# Redesigning a nanobody against a bacterial DUF3224 protein

The target is a bacterial DUF3224 domain-containing protein, possibly just one domain of it: MGKSEATGTFEVRLTPAESGDGPIGTLSIDKTFQGDLQGTSVGQMLAFRTPVEGSAGYVAMERVTGTLAGRHGSFTLQHNGLMDRGAPSLAVVVVPDSGTDGLSGLTGTMEIIVSPGRHDYCFHYGLPA

The starting binder is a nanobody (VHH): QVQLQESGGGSVQAGGSLTLSCAASGYDSSFFAMGWFRQAPGKENEGVAAISPDGGYTTYADSVKGRFTISRDNAKDTVYLRMNSLKPEDTAIYYCASGLFYTRNSEGYQYWGQGTQVTVSS

Predicted starting complex, target first:
Amino acid sequence: MGKSEATGTFEVRLTPAESGDGPIGTLSIDKTFQGDLQGTSVGQMLAFRTPVEGSAGYVAMERVTGTLAGRHGSFTLQHNGLMDRGAPSLAVVVVPDSGTDGLSGLTGTMEIIVSPGRHDYCFHYGLPA
Amino acid sequence: QVQLQESGGGSVQAGGSLTLSCAASGYDSSFFAMGWFRQAPGKENEGVAAISPDGGYTTYADSVKGRFTISRDNAKDTVYLRMNSLKPEDTAIYYCASGLFYTRNSEGYQYWGQGTQVTVSS
Repeated sequence: MGKSEATGTFEVRLTPAESGDGPIGTLSIDKTFQGDLQGTSVGQMLAFRTPVEGSAGYVAMERVTGTLAGRHGSFTLQHNGLMDRGAPSLAVVVVPDSGTDGLSGLTGTMEIIVSPGRHDYCFHYGLPA
Repeated sequence: QVQLQESGGGSVQAGGSLTLSCAASGYDSSFFAMGWFRQAPGKENEGVAAISPDGGYTTYADSVKGRFTISRDNAKDTVYLRMNSLKPEDTAIYYCASGLFYTRNSEGYQYWGQGTQVTVSS
């Protein structure tokens, strides 16, 4: 048993902060998740862009509130994303012990797949018995 | 709330020209890079062109260099793709995209339009 998988889609809105003339961009994140994970999230992103095509990076934290496997609660996802001349790498992980209520003890990693007009997720998670 | 609306697609004979437009609304598009992607039947999605937020950097797929030009007018929240010397192999659905990173890789884009058909007959 050990592992479970949740799939679905999400919509995302990124909003740049009003302040910030500096080279590191600050943005807020708002998502709506559909499918096996149903809920919303709010978060913050720091991003650095370069003039080299396809080279950039970001880190983010987002707090998800919703329902997963019939359990309602909240948890936090941490992002570490890079693109190296067009080659992406991305880690999205549940912050340890960030789960609440029905999602207390949640662990996992999330894969994100982007295609035109569509953001799919595959969430590999564990929940205590 | 965020919308990207493509226009300017249609049918044209080989050697002709079309200009696609993409109007962005519901967010500050001038902060984001913009790109044009295309998908022909039975083919993978291809990043055709991309332009940096301020318009200072542009990149093109080898298949369209010298024929296509991407530009943007940030006062109008609009990006353009001027397509000259069109060939039958340019036939595809063309999508506008907006995202954080200046790239022709689709993974750099968070917002996508619905697409507009371009058909080039021989």

Residues are numbered sequentially along each chain, with no antibody numbering scheme. All structures here come from a model, and all binding effects are computed from them rather than measured.

The site spans several target strands, carrying V12 to P16, L27, A47, R49, Y58 and M83, and loops around E53, P88 and P116. The nanobody lays CDR3 across it, with CDR1, CDR2 and a few framework residues alongside. Each mutant is compared with the baseline, the best design so far.

## 1. G108→L and Y111→F

How does a mutant with G108→L and Y111→F bind compared with the starting design? It is predicted to bind far more weakly.

In CDR3, Y111 rests on the target's R13 and hydrogen-bonds to the backbone of L14, while G108 only grazes M83. The mutant has no reliable pose to inspect. Phenylalanine lacks tyrosine's hydroxyl and leucine may crowd the loop, so either could be responsible.

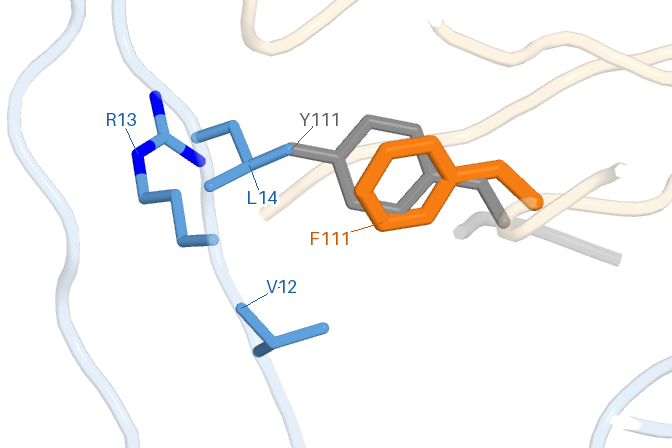
Y111→F beside target V12, R13 and L14, with the old side chain gray, the new one orange and the target's residues blue. These views use one predicted model apiece and draw its polar contacts as dashes; the text goes by what most predictions agree on, which may be fewer bonds.

## 2. Y57→R and R104→M

Do Y57→R and R104→M tend to improve or spoil binding? They tend to improve it in the model, and this mutant becomes the baseline.

In CDR2, R57 lies against the target's P51 as the tyrosine did. In CDR3, M104 gives up arginine's salt bridge with the target's E53, but keeps the backbone hydrogen bond and packs against that residue. The binder's T103 also takes over a hydrogen bond to E53 from T59. Apparently E53 can be held without an opposite charge.

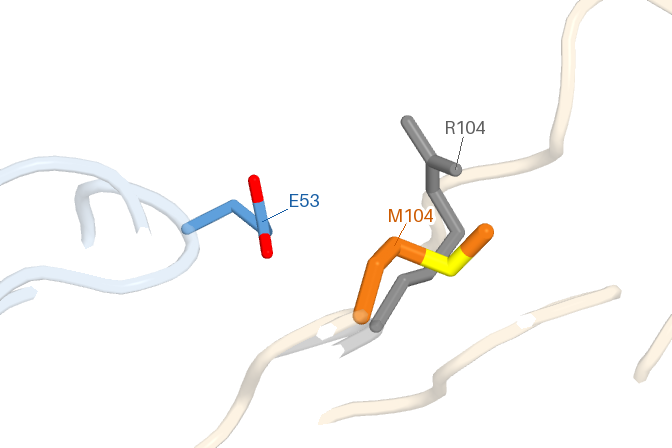
R104→M next to target E53.

## 3. M104→R and E107→A

Would M104→R with E107→A hurt how the binder sticks? No, the prediction shows little effect, and the baseline stays.

R104 recovers its salt bridge with the target's E53, and A107 still touches P88. Hydrogen bonds shuffle: the binder's T59, S106 and Y109 gain them, while T103 and Q110 lose theirs. These changes may roughly cancel.

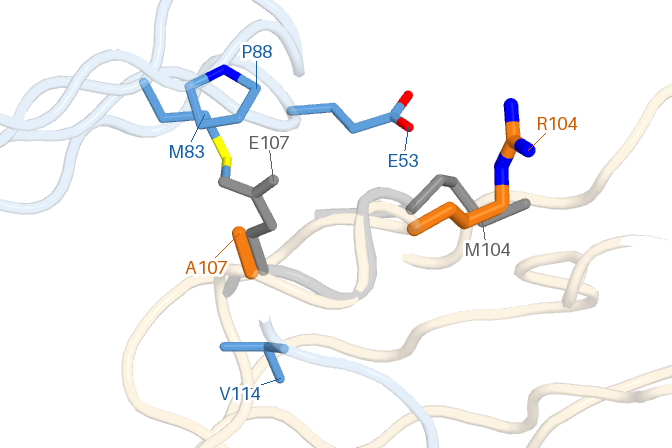
M104→R and E107→A with target E53, M83, P88 and V114.

## 4. F31→D and Y111→W

Is the effect of F31→D and Y111→W on affinity positive, negative or null? Negative, as computed.

F31 in CDR1 covers the target's P16, L27 and R49. Aspartate keeps P16 and a backbone hydrogen bond to R49, but leaves the other packing behind. W111 stays on R13, and its hydrogen bond moves from the backbone of L14 to that of V12. Either the lost nonpolar cover or the shifted bond could be costly.

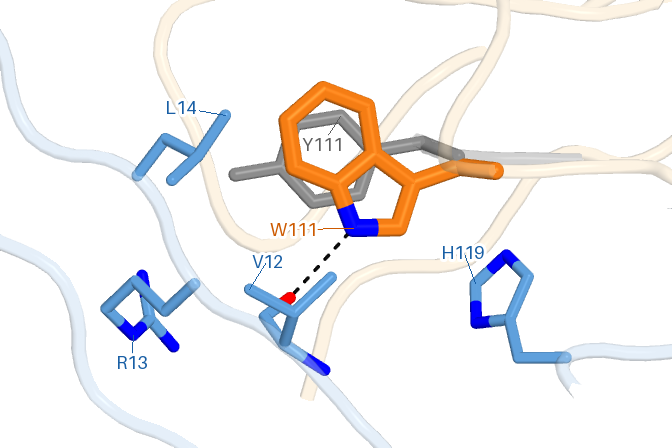
Y111→W among target V12, R13, L14 and H119.

## 5. L100→Q and Q110→H

Do L100→Q and Q110→H favour binding or disfavour it? They are predicted to disfavour it strongly.

In the baseline's CDR3, L100 sits on the target's L27, A47 and R49, and Q110 lies over V12 and L14. The model cannot place the mutant with confidence. A polar amide seems a poor match for the greasy patch under position 100, though the histidine may contribute.

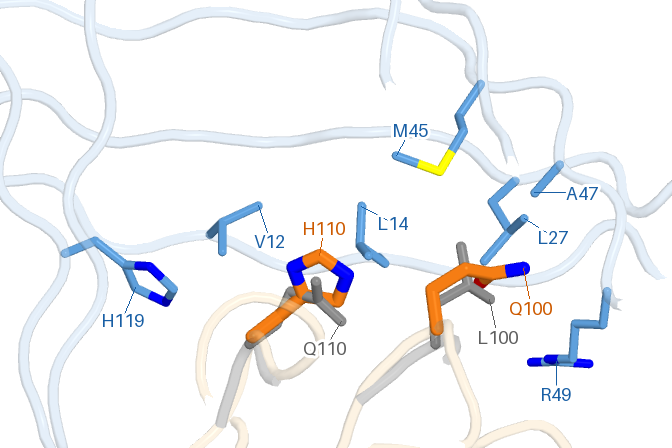
L100→Q and Q110→H with target V12, L14, L27, A47, R49 and H119.

## 6. G26→Y and Y111→I

How does binding compare after G26→Y and Y111→I? It is expected to be much weaker than the baseline's.

G26 in CDR1 hydrogen-bonds through its backbone to the target's R13, whereas tyrosine merely brushes T15. I111 touches L14 but loses both the hydrogen bond there and the contact with R13. Farther off, the binder's L100 and F101 stop packing against R49, suggesting that the disturbance spreads.

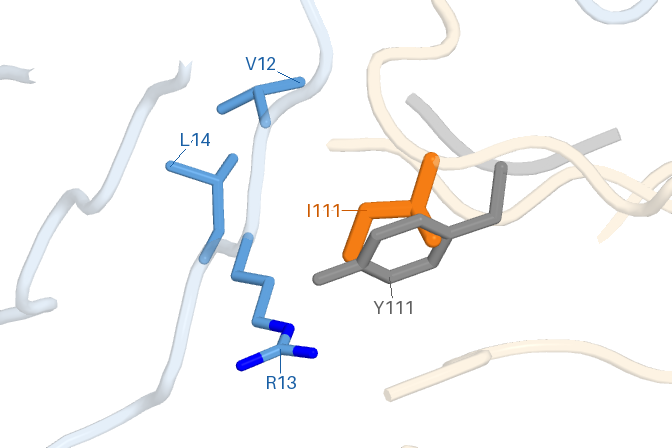
Y111→I beside target V12, R13 and L14.

## 7. F31→M and T103→S

Are F31→M and T103→S likely to improve or spoil binding? The model has them spoiling it.

Like aspartate earlier, M31 keeps the target's P16 and the backbone bond to R49 but no longer packs on L27 or R49. In CDR3, serine loses threonine's hydrogen bond to E53 and its snug contact with M83. Both replacements trim the interface, so the cost may be shared.

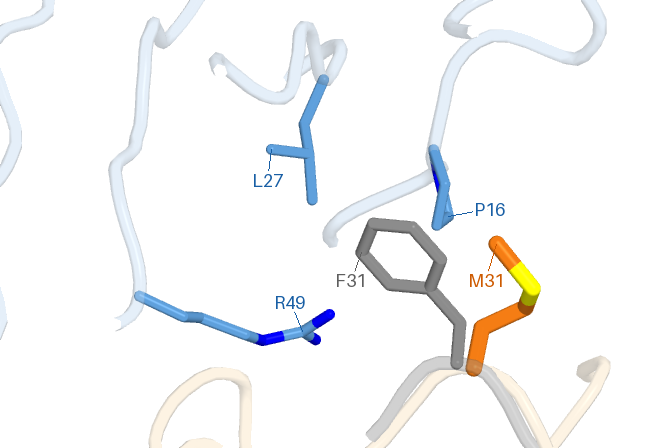
F31→M near target P16, L27 and R49.

## 8. G55→N and L100→Y

Would G55→N with L100→Y hurt binding? No, it should actually help, according to the model, and both carry into a new baseline.

Y100 keeps leucine's contacts with the target's L27, A47 and R49, now with a broad ring. N55 in CDR2 only skims P51, but its neighbours engage: the binder's P53 packs against R49, and D54 forms a salt bridge with it. F101 also reaches the target's M45, while F31 withdraws from L27 and R49. The gain may come from this rearrangement around R49, which either replacement could drive.

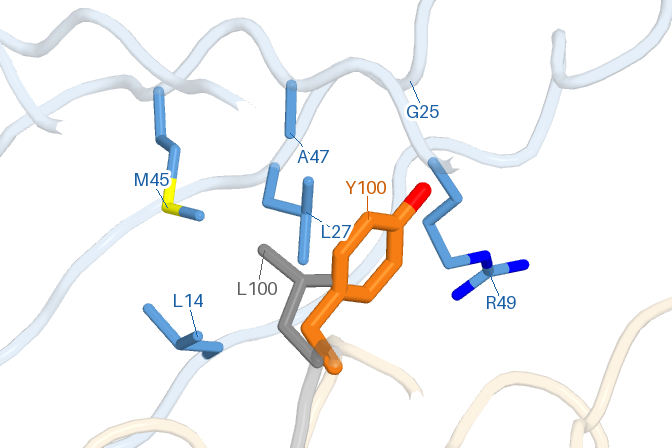
L100→Y over target L27, M45, A47 and R49.

## 9. G26→Q and Y100→N

What is the effect of G26→Q and Y100→N on affinity? It is computed to be strongly negative.

No trustworthy pose emerges. Asparagine is probably too small and polar to cover the target's L27 and A47 as tyrosine does, and glutamine may upset the backbone bond from position 26 to R13.

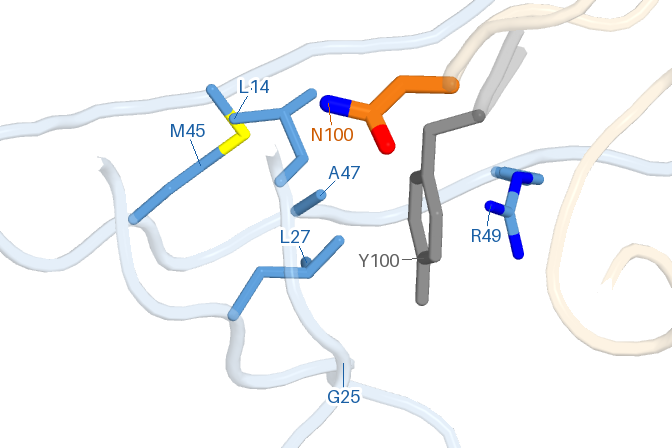
Y100→N with target L27, M45, A47 and R49.

## 10. R57→E and E107→L

Is binding favoured or disfavoured by R57→E and E107→L? Favoured, the model predicts, so the baseline takes on both.

R57 was by now hardly touching the target's P51, and E57 makes no lasting contact. L107 adds the target's M83 to the existing P88 contact, and leucine plausibly suits this nonpolar pair better than glutamate. The binder's S106 also gains a hydrogen bond to the backbone of V114, and framework residue W112 settles against S115.

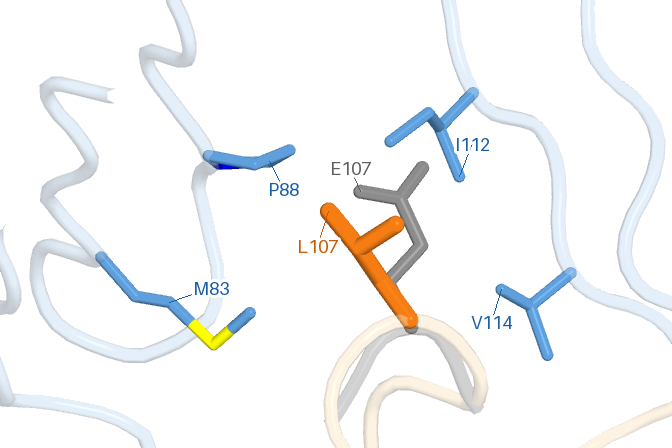
E107→L among target M83, P88, I112 and V114.

## 11. P53→Y and M104→Y

How does the mutant with P53→Y and M104→Y bind relative to the baseline? More weakly, by prediction.

Each tyrosine keeps its predecessor's contacts, Y53 with the target's R49 and Y104 with the target's E53. What disappears is the salt bridge from the binder's D54 to R49. Replacing the rigid proline next door may reshape CDR2 enough to break it.

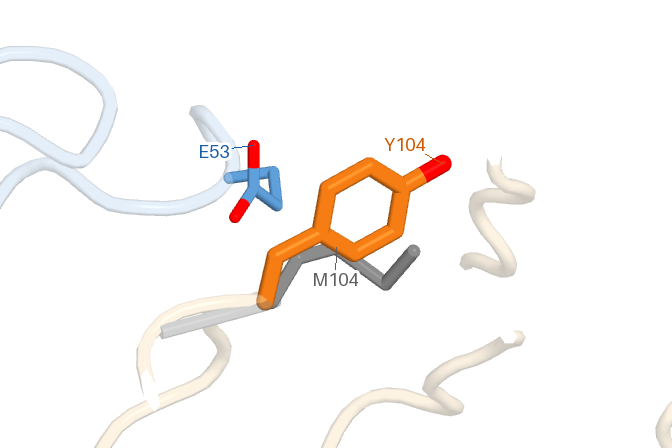
M104→Y next to target E53.

## 12. T59→Y and L107→H

Do T59→Y and L107→H tend to improve binding or spoil it? They seem to do neither in the model, so the baseline is kept.

Y59 in CDR2 leans on the target's E53 as threonine did. H107 leaves M83 and P88 to pack against I113 and V114, hydrogen-bonding to the target backbone at I112 and V114. That looks like an even trade.

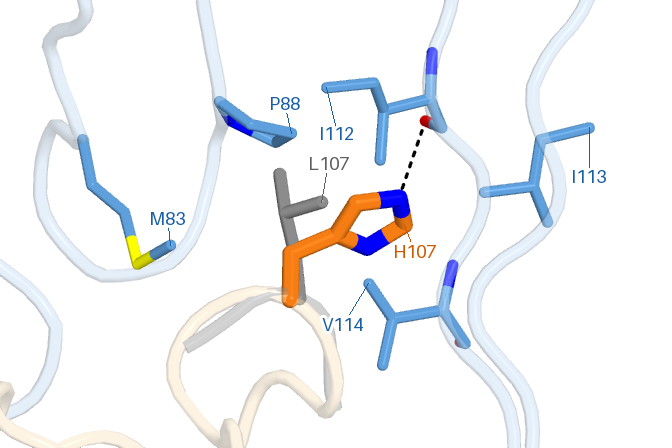
L107→H with target M83, P88, I112, I113 and V114.

## 13. F101→Y and Y102→V

Would F101→Y with Y102→V hurt binding? Yes, it is predicted to hurt badly.

F101 nestles among the target's M45, A47, R49, A56 and Y58. Tyrosine hydrogen-bonds to the backbone of Y58 and shifts toward G57 and M83, leaving M45, A47 and R49. V102 retains the backbone pairing with the target's G54 but loses V52 and E53. One new hydrogen bond apparently cannot repay so much lost packing.

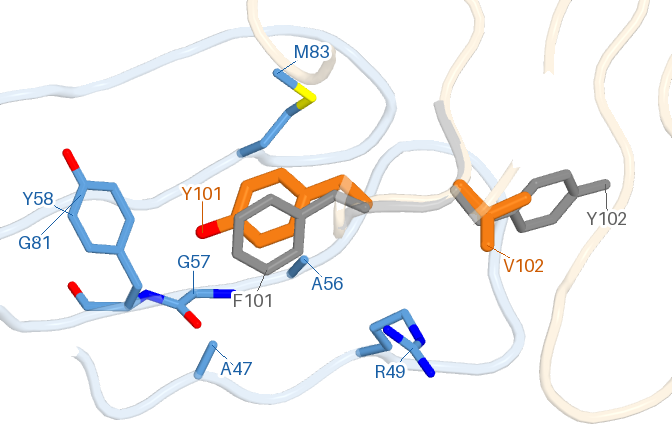
F101→Y and Y102→V with target A47, R49, A56, G57, Y58 and M83.

## 14. G26→A and Y100→K

Is the affinity change from G26→A and Y100→K positive, negative or null? Sharply negative, in the calculation.

A26 loses the bond to the target's R13. K100 keeps its backbone bond to R49 but swings from L27 and A47 toward L14, M45 and Y58, while the binder's F101 loses much of its packing. A positive charge is probably unwelcome on a nonpolar patch beside an arginine.

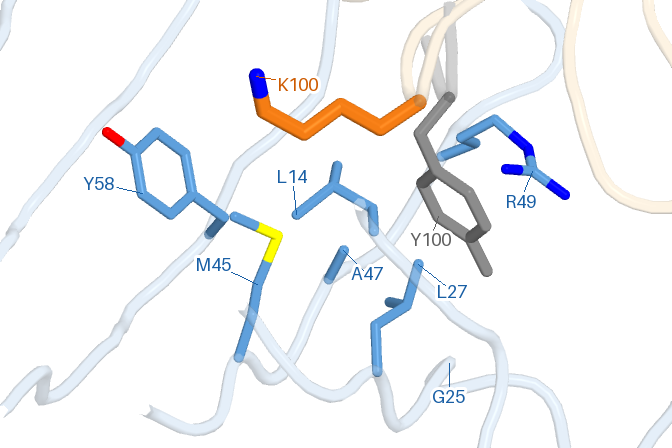
Y100→K among target L14, L27, M45, A47, R49 and Y58.

## 15. Y102→L and S106→Y

Do Y102→L and S106→Y favour binding or disfavour it? They disfavour it in the prediction.

Like valine, L102 holds the backbone pairing with the target's G54 but misses V52 and E53, which hints that this spot needs a longer, flatter side chain. Y106 packs against V114 and S115, but serine's hydrogen bond is gone. The binder's W112 loses those same two residues, perhaps displaced by the new ring.

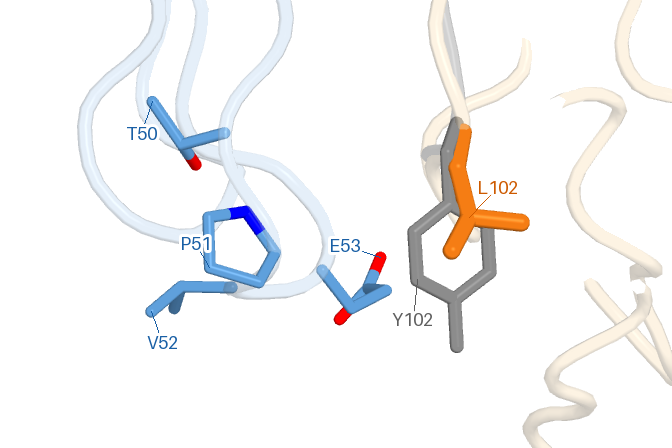
Y102→L along target T50, P51, V52 and E53.

## 16. F101→L and L107→D

How do F101→L and L107→D leave binding compared with the baseline? It is modelled as weaker.

Of phenylalanine's target partners, L101 retains only A56. D107 makes just glancing contact with M83 and P88, and the binder's S106 loses its bond to V114. Both replacements remove nonpolar packing, the likely cause.

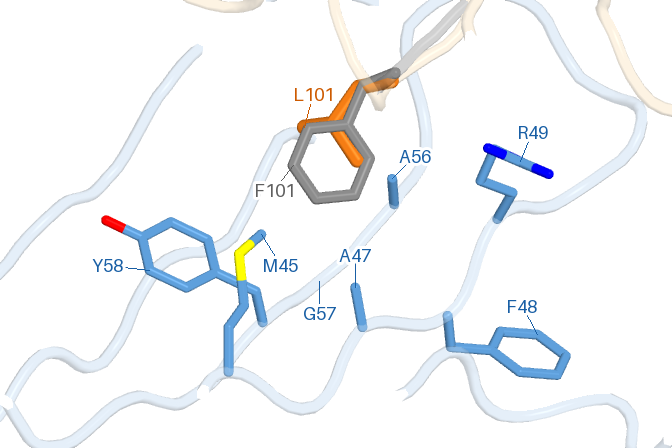
F101→L with target M45, A47, R49, A56 and Y58.

## 17. Y27→R and D54→Y

Should we expect Y27→R and D54→Y to improve or spoil binding? The prediction is that they spoil it.

Y27 in CDR1 scarcely meets the target's R13, and neither new residue finds a steady partner. The D54 salt bridge to R49 goes, as do the binder's P53 contact with R49 and G26 bond to R13. A looser hold on both arginines would explain the decline.

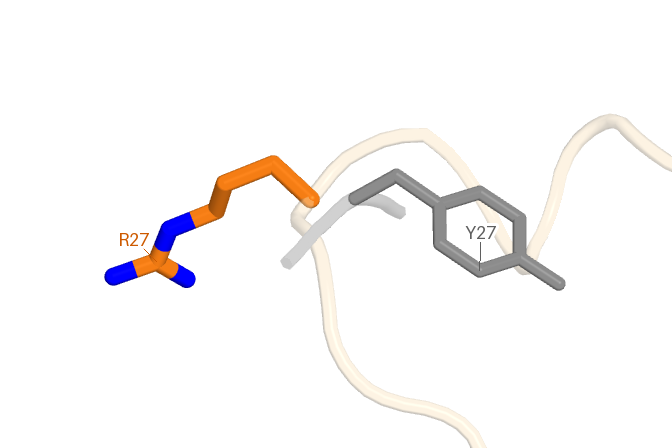
Y27→R, with the old binder laid onto the new pose and no target residue near enough to draw.

## 18. Y100→F and T103→H

Would Y100→F with T103→H hurt how the binder sticks? Yes, the predicted loss is large.

F100 keeps tyrosine's contacts with the target's L27, A47 and R49. H103 packs against G54 and M83 but drops the hydrogen bond to E53. Nearby, the binder's Y102 loses V52, N105 its bond to G86, and L107 its hold on M83. This suggests that histidine distorts CDR3, although a role for the missing hydroxyl cannot be excluded.

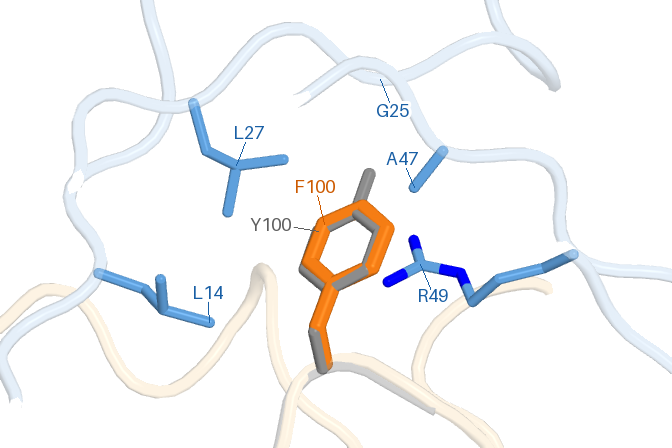
Y100→F over target L14, G25, L27, A47 and R49.

## What this target wants

The best design is mutant 10, which differs from the start by G55→N, Y57→E, L100→Y, R104→M and E107→L. It has a confidently modelled interface and is predicted to bind far better than the starting nanobody.

Its sequence is: QVQLQESGGGSVQAGGSLTLSCAASGYDSSFFAMGWFRQAPGKENEGVAAISPDNGETTYADSVKGRFTISRDNAKDTVYLRMNSLKPEDTAIYYCASGYFYTMNSLGYQYWGQGTQVTVSS

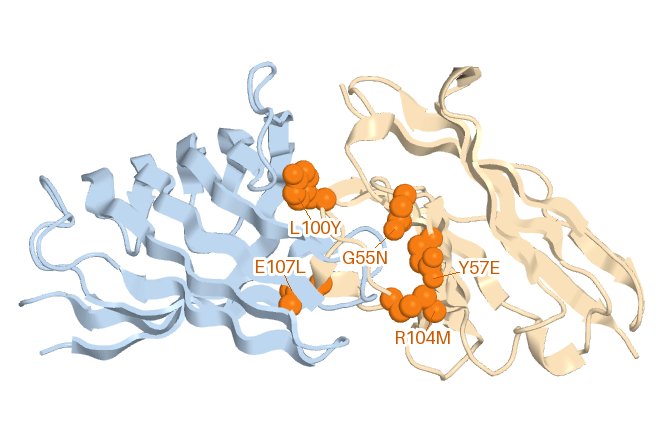
The final complex, with the target pale blue, the binder pale orange and side chains that differ from the start as orange spheres.

Replacements always came in pairs, so preferences at single positions are inferences. The predictions favour an aromatic core in CDR3: tyrosine at 100 over the target's L27, A47 and R49, phenylalanine at 101 between M45 and Y58, and tyrosine at 102 against V52 and E53. They also favour compact T103 and S106 for hydrogen bonding, and leucine at 107 on M83 and P88, with histidine a plausible alternative. Position 104 accepts methionine and does not appear to need a salt bridge.

Around that core, the model prefers a binder that holds both target arginines: G26 and Y111 at R13, and F31, P53 and D54 at R49. It disfavours amides or lysine at 100, smaller aliphatic residues at 101 and 102, and extra bulk at 26, 103 or 106. Even small additions or deletions, such as a hydroxyl gained at 101 or lost at 111, appear in mutants predicted to bind far more weakly.